# Designing an antibody Fv against proteinase inhibitor I78

The chemical problem at this site on proteinase inhibitor I78 from Amnibacterium is how to grip a surface with few large side chains at its centre. Proline, alanine, glycine and serine present small nonpolar patches interspersed with polar backbone, and a helix alongside carries two glutamates.

The target sequence is: MTSDPRTWAAEHSAALVGLPSAAAEQEVEDAGLRPRIAGPDVVLTLEYRPDRITLVTDRAGLVTEVVPG

The starting Fv is: VH: EVQLVQSGAEVKKPGASVKVSCEASGYDSTNLLVNWVRQATGQGPEWMGWMVLVTGKTGYAQKFQGRVTLTGDTSISTAYMELSSLRSEDTAVYYCARLIPLDEDYNYYVADLWGRGTLVTVSS VL: DIVMTQSPSILSASVGDRVTITCRASQTIENYLAWYQQKPAEAPKLLIYKASNLYSGVPSRFSGSGSGTEFTLTISSLQPDDFGIYYCQQNYKMKYNFGQGTKVEIK

Folding the sequences together gives this model.
Amino acid sequence: MTSDPRTWAAEHSAALVGLPSAAAEQEVEDAGLRPRIAGPDVVLTLEYRPDRITLVTDRAGLVTEVVPG
Amino acid sequence: EVQLVQSGAEVKKPGASVKVSCEASGYDSTNLLVNWVRQATGQGPEWMGWMVLVTGKTGYAQKFQGRVTLTGDTSISTAYMELSSLRSEDTAVYYCARLIPLDEDYNYYVADLWGRGTLVTVSS
Amino acid sequence: DIVMTQSPSILSASVGDRVTITCRASQTIENYLAWYQQKPAEAPKLLIYKASNLYSGVPSRFSGSGSGTEFTLTISSLQPDDFGIYYCQQNYKMKYNFGQGTKVEIK
């Protein structure tokens, strides 16, 4: 059973922030959710996808924010 | 110039632990993501784990889970690898390497800079 | 863990030869594959990343191809400096397993 992305993001943000994006991506996939990587210059759309987790990263590729959708 | 400077060779007895240091210098030391790899004579390299210096986050290879501990000290830009319960088959050169994202999505990490290696010899 | 298998284990060749080394992954790693060259008593040096991209400063006679589970490294015209051991390495999902190596030696 996959987790609801809003609940999942709230519960896992602290563990994912500071990880390299590829490692965080694996954690999202292991939860049955779809990861999206958003680098520092990416303008995110308002589109919400109910099984997606957006991983916002800095220029070193480290996750700074975990956003449901 | 960015360099990874590793601590000197070590001779250990079975059952002991070893701690190898890897000091980063130069412009990139604040973003250090360190991969640890060992290589026994005549064998291929063997991945041990990685550590993000600034955050302390780690990922370990399954073979070394429980025996290797990766740590760091951001004030001196230094990463450490500690391997416990040493056995003769742990005799190897231990390398640290910097991982950098080389793709436009910041999602492909590869070692572009390696230390010179630290020989650890385990013998009775 | 994903197992990386290289072939051949030893390759004897002459200067000027075209050399091809194969690497197989036990499951798909997409294009998350790097190739390294190692000389005696030295650390590995990066040649190819993301299966086919030539790393900065690496001579253009080196090339990589493949995706999924099967990959090749090609040296179009072997030079004296190219003798050594070559390793493939997967880096899919921040796992860094190496192949066992291919020694390229003088025929």
């Amino acid at each position: 059973m996959t987790s609801d992305p809003r609940t999942w993001a709230a519960e896992h943000s602290a563990a994912l922030v500071g990880l390299p994006s590829a490692a965080a991506e694996q954690e999202v996939e292991d939860a049955g959710l779809r990861p999206r990587i958003a680098g520092p210059d990416v303008v995110l759309t308002l589109e919400y996808r109910p099984d997606r987790i957006t991983l916002v990263t800095d220029r070193a590729g480290l996750v700074t924010e975990v956003v449901p959708g | 110039e960015v360099q990874l400077v590793q601590s000197g060779a070590e001779v250990k007895k079975p059952g002991a632990s070893v701690k190898v240091s890897c000091e980063a210098s130069g412009y990139d030391s604040t973003n250090l993501l360190v991969n640890w790899v060992r290589q026994a004579t005549g064998q291929g390299p063997e991945w041990m784990g990685w550590m993000v210096l600034v955050t302390g986050k780690t990922g370990y290879a399954q073979k070394f889970q429980g025996r290797v501990t990766l740590t760091g000290d951001t004030s001196i830009s230094t990463a450490y690898m500690e391997l416990s319960s040493l056995r003769s088959e742990d005799t190897a050169v231990y390398y640290c390497a910097r991982l950098i994202p080389l793709d436009e999505d910041y999602n492909y990490y590869v070692a572009d800079l390696w230390g010179r290696g630290t020989l650890v010899t385990v013998s009775s | 863990d994903i197992v990386m298998t290289q072939s051949p284990s030893i390759l004897s060749a002459s200067v000027g030869d075209r050399v091809t080394i194969t690497c197989r992954a036990s499951q798909t790693i997409e294009n998350y594959l790097a190739w390294y060259q190692q000389k005696p008593a030295e650390a590995p040096k990066l040649l190819i990343y993301k299966a086919s991209n030539l790393y900065s400063g690496v001579p253009s006679r080196f090339s990589g191809s493949g995706s999924g589970t099967e990959f090749t490294l090609t040296i179009s015209s072997l030079q004296p400096d190219d003798f050594g051991i070559y390793y493939c390495q997967q880096n899919y999902k921040m796992k860094y397993n190496f192949g066992q190596g291919t020694k390229v030696e003088i025929k």

All structures and binding outcomes described here are computed, and none has been measured. Numbering runs sequentially along each chain and follows no antibody scheme. Binder residues are labelled heavy or light.

In the starting model, heavy Leu33, Trp50, Val52 and Tyr109 gather with light Met94 around target Pro20. Heavy CDR2 and CDR3 make hydrogen bonds on either side of that proline, and light Lys93 forms salt bridges with target Glu25 and Glu29. This design is the current lead at the outset.

Step 1. Heavy Asp105Gly removes a CDR3 side chain that only grazes target Ile37. With this substitution, the predicted association seems to hold, and the lead is unchanged. The glycine brushes target Ile37 and Val42, suggesting that the carboxylate contributes little.

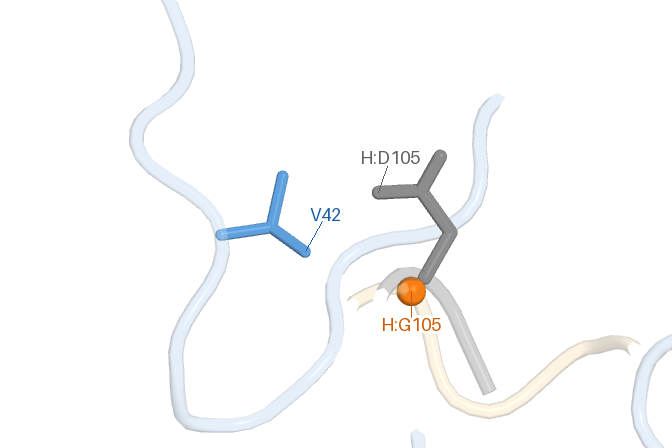
Heavy Asp105Gly near target Val42, with the old side chain gray, the new one orange and the target blue, as in all close-ups. In every panel, a dashed line is a polar contact in that particular model; a bond that most other predictions lack is treated as absent in the text.

Step 2. Heavy Val52Ser, Thr55Ser and Pro101Tyr come together. The valine rests on target Pro20 and Leu62, the threonine hydrogen-bonds to the backbone of target Gly18, and the proline touches target Ala60. In terms of modelled binding, the trio is a setback from the current lead. The variant cannot be placed reliably, so its contacts are unknown. Lost nonpolar packing at heavy 52 or excess bulk at heavy 101 could be responsible.

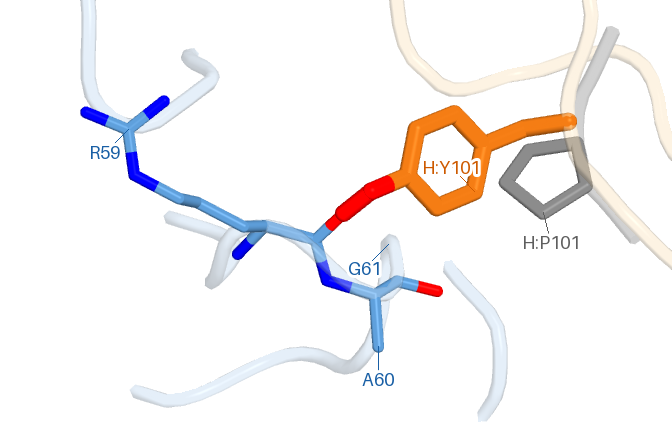
Heavy Pro101Tyr with target Arg59, Ala60 and Gly61.

Step 3. Heavy Leu33Arg and Pro101Asp put charges at the contacts with target Pro20 and Ala60. Alongside them, heavy Tyr106Pro replaces a residue that lies against target Pro40, Arg59 and Gly61 and bonds through its backbone to target Ser21. When binding is computed, the result is a large loss relative to the current lead. No dependable pose emerges. Burying charge is generally costly, and proline removes both the aromatic ring and the backbone NH, so any of the three may contribute.

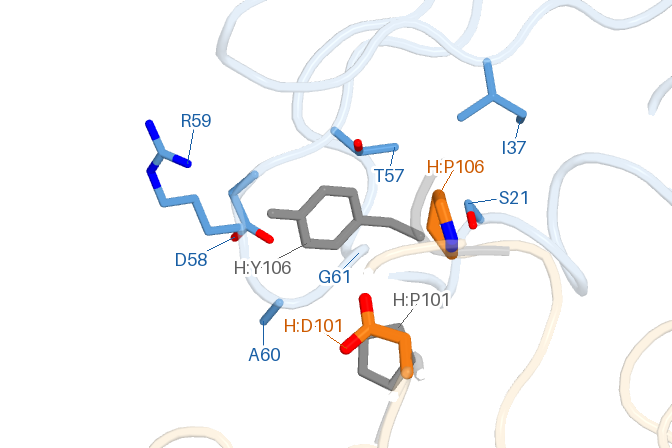
Heavy Tyr106Pro and Pro101Asp, laid onto the earlier design's pose, with target Ser21, Ile37 and Thr57 through Gly61.

Step 4. Heavy Leu33Tyr, Val52Ile and Tyr109Phe alter three neighbours of target Pro20. The valine also meets target Leu62, while the original tyrosine touches target Ala22 and Gly61 and bonds to the backbone of target Ser21 and Gly61. Should all three be made, recognition is predicted to deteriorate sharply. The pose is too uncertain to read. Two residues grow around the same proline, which suggests crowding, but the individual effects cannot be separated.

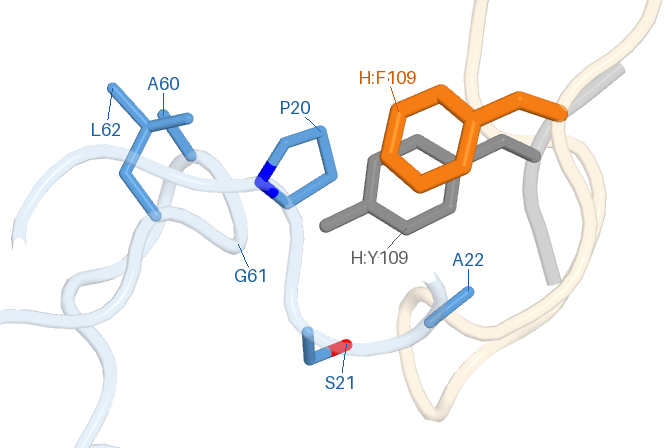
Heavy Tyr109Phe with target Pro20 through Ala22 and Ala60 through Leu62.

Step 5. Heavy Leu33Asp and Val52Ile change the leucine on target Pro20 and the valine spanning target Pro20 and Leu62. Frankly, the mutant looks like a long stride backward in the prediction, again without a trustworthy pose. A carboxylate against a proline ring is a plausible cause, although heavy Ile52 is shared with step 4 and is also suspect.

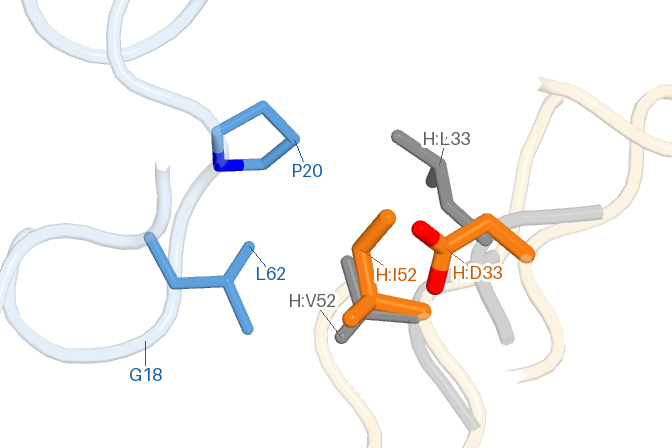
Heavy Val52Ile and Leu33Asp with target Gly18, Pro20 and Leu62.

Step 6. Light Met94Ile puts a branched side chain where methionine covers target Pro20, Ala22 and Ala23. According to the prediction, the variant binds about as well as the current lead, which stays. Isoleucine covers the same three residues, so either nonpolar shape appears to serve. Elsewhere, heavy Lys57 gains a bond to the backbone of target Val17, while heavy Thr55 and Tyr109 lose some packing.

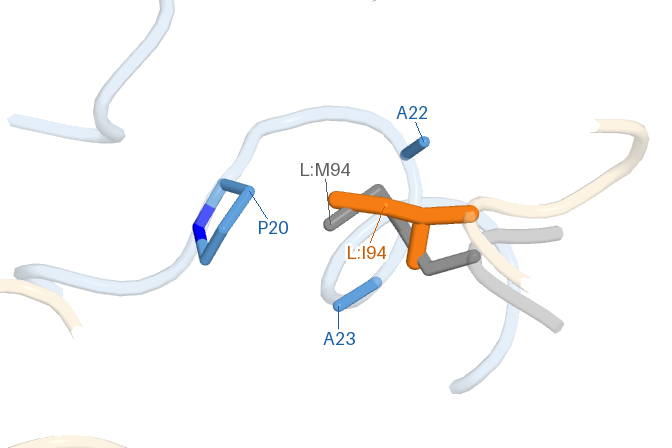
Light Met94Ile with target Pro20, Ala22 and Ala23.

Step 7. Heavy Leu33Ile reshapes a contact with target Pro20, and heavy Thr55Ser takes a methyl from the residue bonded to target Gly18. With this pair, the modelled association seems to improve, and both are carried forward. Each new residue keeps its predecessor's contacts. Heavy Lys57 now touches target Gly18, but heavy Asn107 loses its hold on target Ala22 and Glu25, so the contacts do not readily explain the gain.

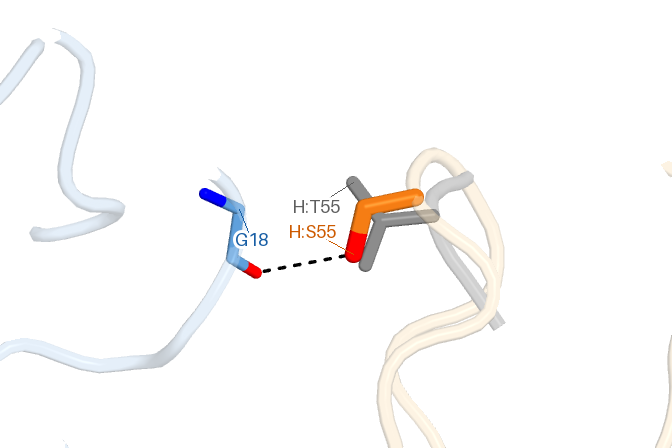
Heavy Thr55Ser with target Gly18.

Step 8. Heavy Tyr109Phe, now alone, removes the hydroxyl from a ring that sits on target Pro20 and Ala22 in the current lead. In terms of predicted binding, this is a large improvement, and the variant becomes the lead. Phenylalanine keeps both contacts and reaches target Gly61, which heavy Tyr106 releases. Heavy Asn107 recovers its bonds to target Glu25 and the Ala22 backbone. Probably the hydroxyl costs more to strip of water and accommodate than it returns in hydrogen bonding. The loss in step 4 therefore likely involves the accompanying substitutions.

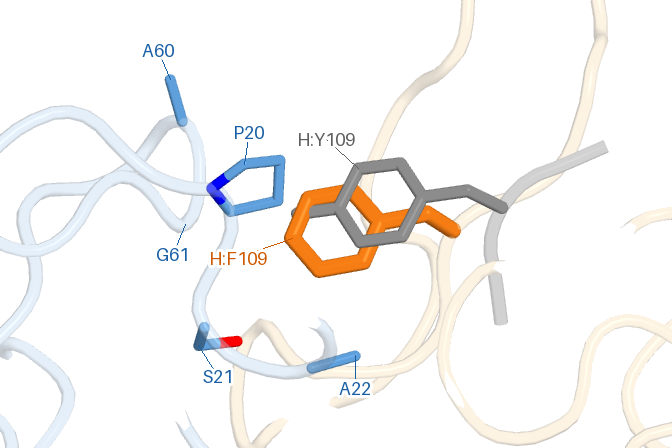
Heavy Tyr109Phe with target Pro20, Ser21, Ala22, Ala60 and Gly61.

Step 9. Heavy Phe109Tyr returns the hydroxyl to the ring on target Pro20, Ala22 and Gly61, while light Met94Asp replaces the methionine over target Pro20, Ala22 and Ala23. Computed binding for this variant shows a large loss relative to the current lead. The tyrosine bonds to the backbone of target Ala60 and Gly61, but the aspartate lets go of target Pro20, and heavy Asn107 loses its bonds to target Ser21 and Ala22. Undoing step 8 may be explanation enough, though a charge on this nonpolar patch could add to the cost.

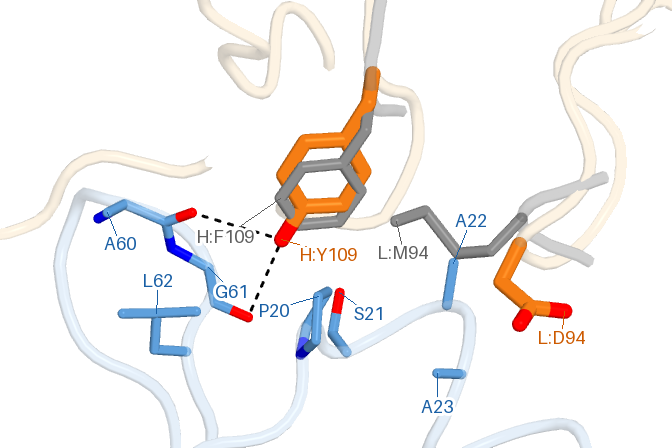
Heavy Phe109Tyr and light Met94Asp with target Pro20 through Ala23 and Ala60 through Leu62.

Step 10. Heavy Ser55Gly, Asn107Tyr and Phe109Pro replace, respectively, the hydroxyl bonded to target Gly18, the amide bonded to target Ser21, Ala22 and Glu25, and the ring on target Pro20, Ala22 and Gly61. Should these be made, recognition is expected to deteriorate greatly. Neither glycine nor proline keeps a lasting contact, and the tyrosine leans on target Glu25 and Ile37 without hydrogen bonds. Central packing and polar anchoring disappear together, which likely accounts for the result.

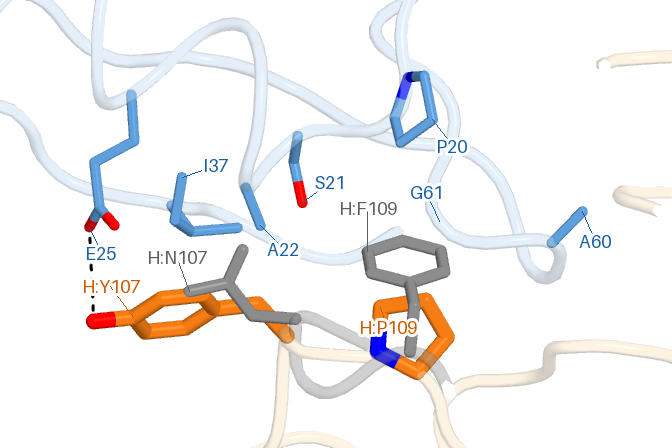
Heavy Asn107Tyr and Phe109Pro with target Pro20 through Ala22, Glu25, Ile37, Ala60 and Gly61.

Step 11. Heavy Asn31Asp gives a charge to the CDR1 residue touching target Ala60. Honestly, the mutant looks like a wash in the model, and it is not kept. Aspartate makes the same contact, which apparently does not depend on the amide.

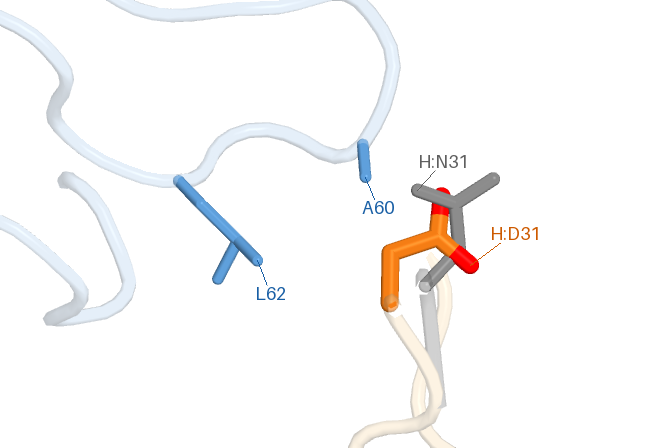
Heavy Asn31Asp with target Ala60 and Leu62.

Step 12. Heavy Ser55Thr and Phe109Tyr restore the starting residues at target Gly18 and Pro20. With them, heavy Lys57His replaces a lysine that lies along target Leu19 and bonds to the backbone of target Ala14 and Ala15. According to the prediction, this variant binds far worse than the current lead. Threonine touches target Gly18 without the hydrogen bond, and the shorter histidine bonds to the backbone of target Val17 instead. Tyrosine bonds to the backbone of target Ser21, Ala60 and Gly61, yet step 8 suggests that its hydroxyl is a net cost. The other two substitutions may share the blame.

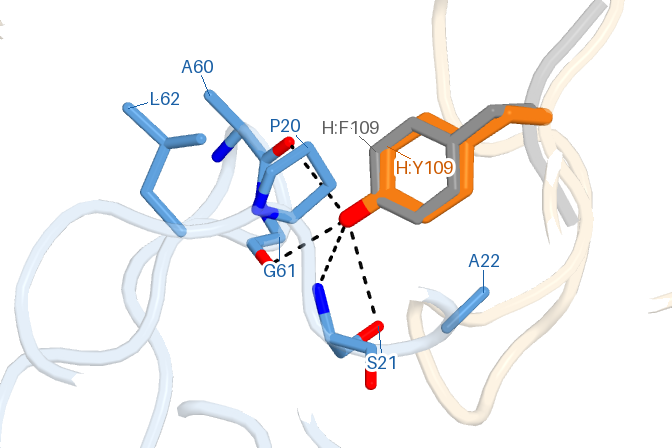
Heavy Phe109Tyr with target Pro20 through Ala22 and Ala60 through Leu62.

Step 13. Heavy Asn31Asp, at the contact with target Ala60, is paired with light Ile29Val, at a position with no persistent target contact. With both, the predicted association seems to hold, and the lead stays. The aspartate still touches target Ala60 and the valine remains out of contact, consistent with a neutral result.

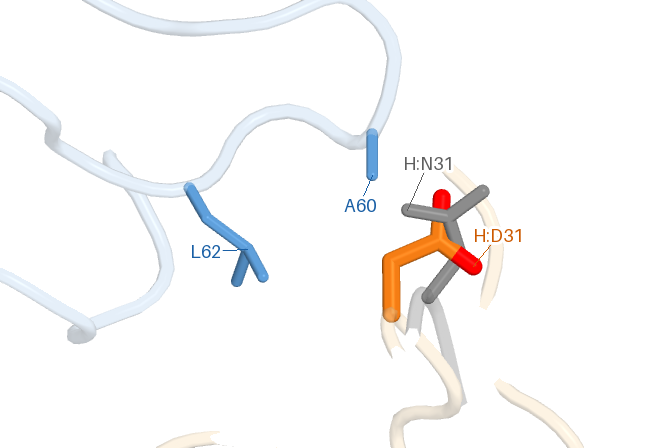
Heavy Asn31Asp beside target Ala60 and Leu62.

Step 14. Light Glu30Ser removes a CDR1 charge that has no regular partner on the target. In terms of computed binding, it is neither a gain nor a loss, and it is not adopted. Serine finds no partner either, so the position probably lies outside the interface.

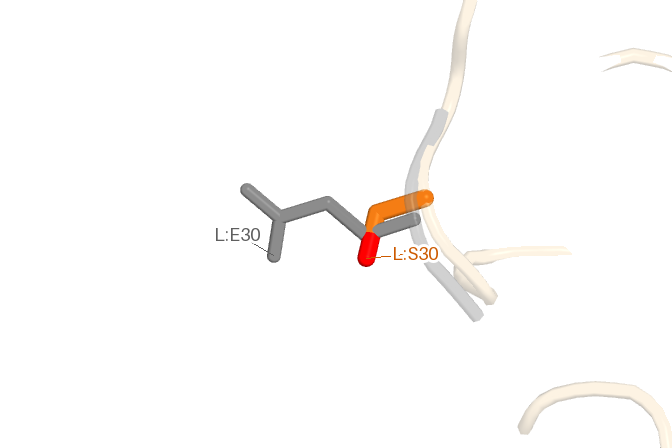
Light Glu30Ser, with no target residue near enough to draw.

Step 15. Heavy Asn31Asp and Pro101Val change two residues touching target Ala60, and heavy Val54Ser changes one that skims target Leu62. When binding is modelled, the result is a gain over the current lead, and all three are kept. Their own contacts persist, while heavy Tyr106 adds target Gly39 and Gly61 and heavy Ile33 leaves target Pro20. Since heavy Asn31Asp is neutral alone, the gain probably involves one or both of the others. Replacing proline may let CDR3 settle, and serine may suit the interface rim.

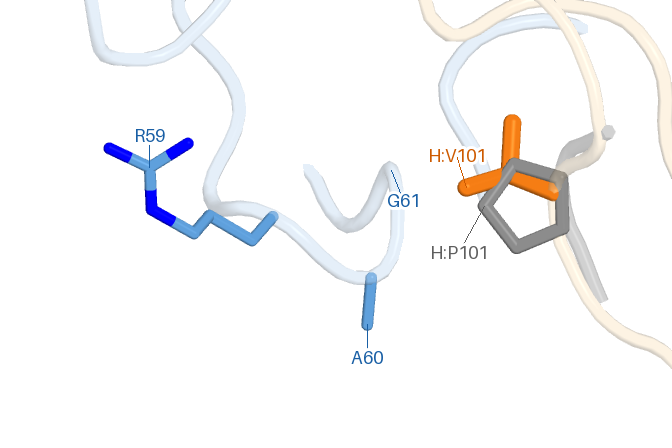
Heavy Pro101Val with target Arg59, Ala60 and Gly61.

The best design overall is that of step 15, carrying heavy Asn31Asp, Leu33Ile, Val54Ser, Thr55Ser, Pro101Val and Tyr109Phe with an unchanged light chain. It is predicted to bind far better than the start, and its interface is modelled with confidence.

Its sequence is: VH: EVQLVQSGAEVKKPGASVKVSCEASGYDSTDLIVNWVRQATGQGPEWMGWMVLSSGKTGYAQKFQGRVTLTGDTSISTAYMELSSLRSEDTAVYYCARLIVLDEDYNYFVADLWGRGTLVTVSS VL: DIVMTQSPSILSASVGDRVTITCRASQTIENYLAWYQQKPAEAPKLLIYKASNLYSGVPSRFSGSGSGTEFTLTISSLQPDDFGIYYCQQNYKMKYNFGQGTKVEIK

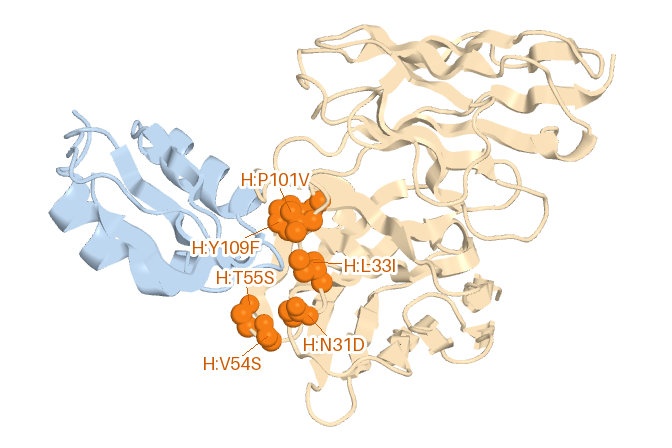
The whole final complex, with the target pale blue, the binder pale orange and the side chains that differ from the start as orange spheres.

The predictions favor a nonpolar enclosure for target Pro20, built from heavy Trp50, Val52 and Phe109 with methionine or isoleucine at light 94. The clearest preference is for phenylalanine over tyrosine at heavy 109, even though tyrosine can make more hydrogen bonds. Nearby, heavy Ile33 meets target Leu62, heavy Val101 meets target Ala60, and the ring of heavy Tyr106 spans the loops bearing target Pro40 and Arg59.

Around this core, the favored design keeps a small hydroxyl at heavy 55 and a long lysine at heavy 57 for the target backbone, an amide at heavy 107 for target Ser21 and Glu25, and a positive charge at light 93 for the helix glutamates. Support for these comes from contacts and combined substitutions, and neither light Lys93 nor heavy Trp50 is ever varied. Heavy 31 and 105 and light 29 and 30 tolerate the substitutions tried. The predictions disfavor combinations that put charge or extra bulk against target Pro20, or that trade the aromatic rings at heavy 106 or 109 for proline.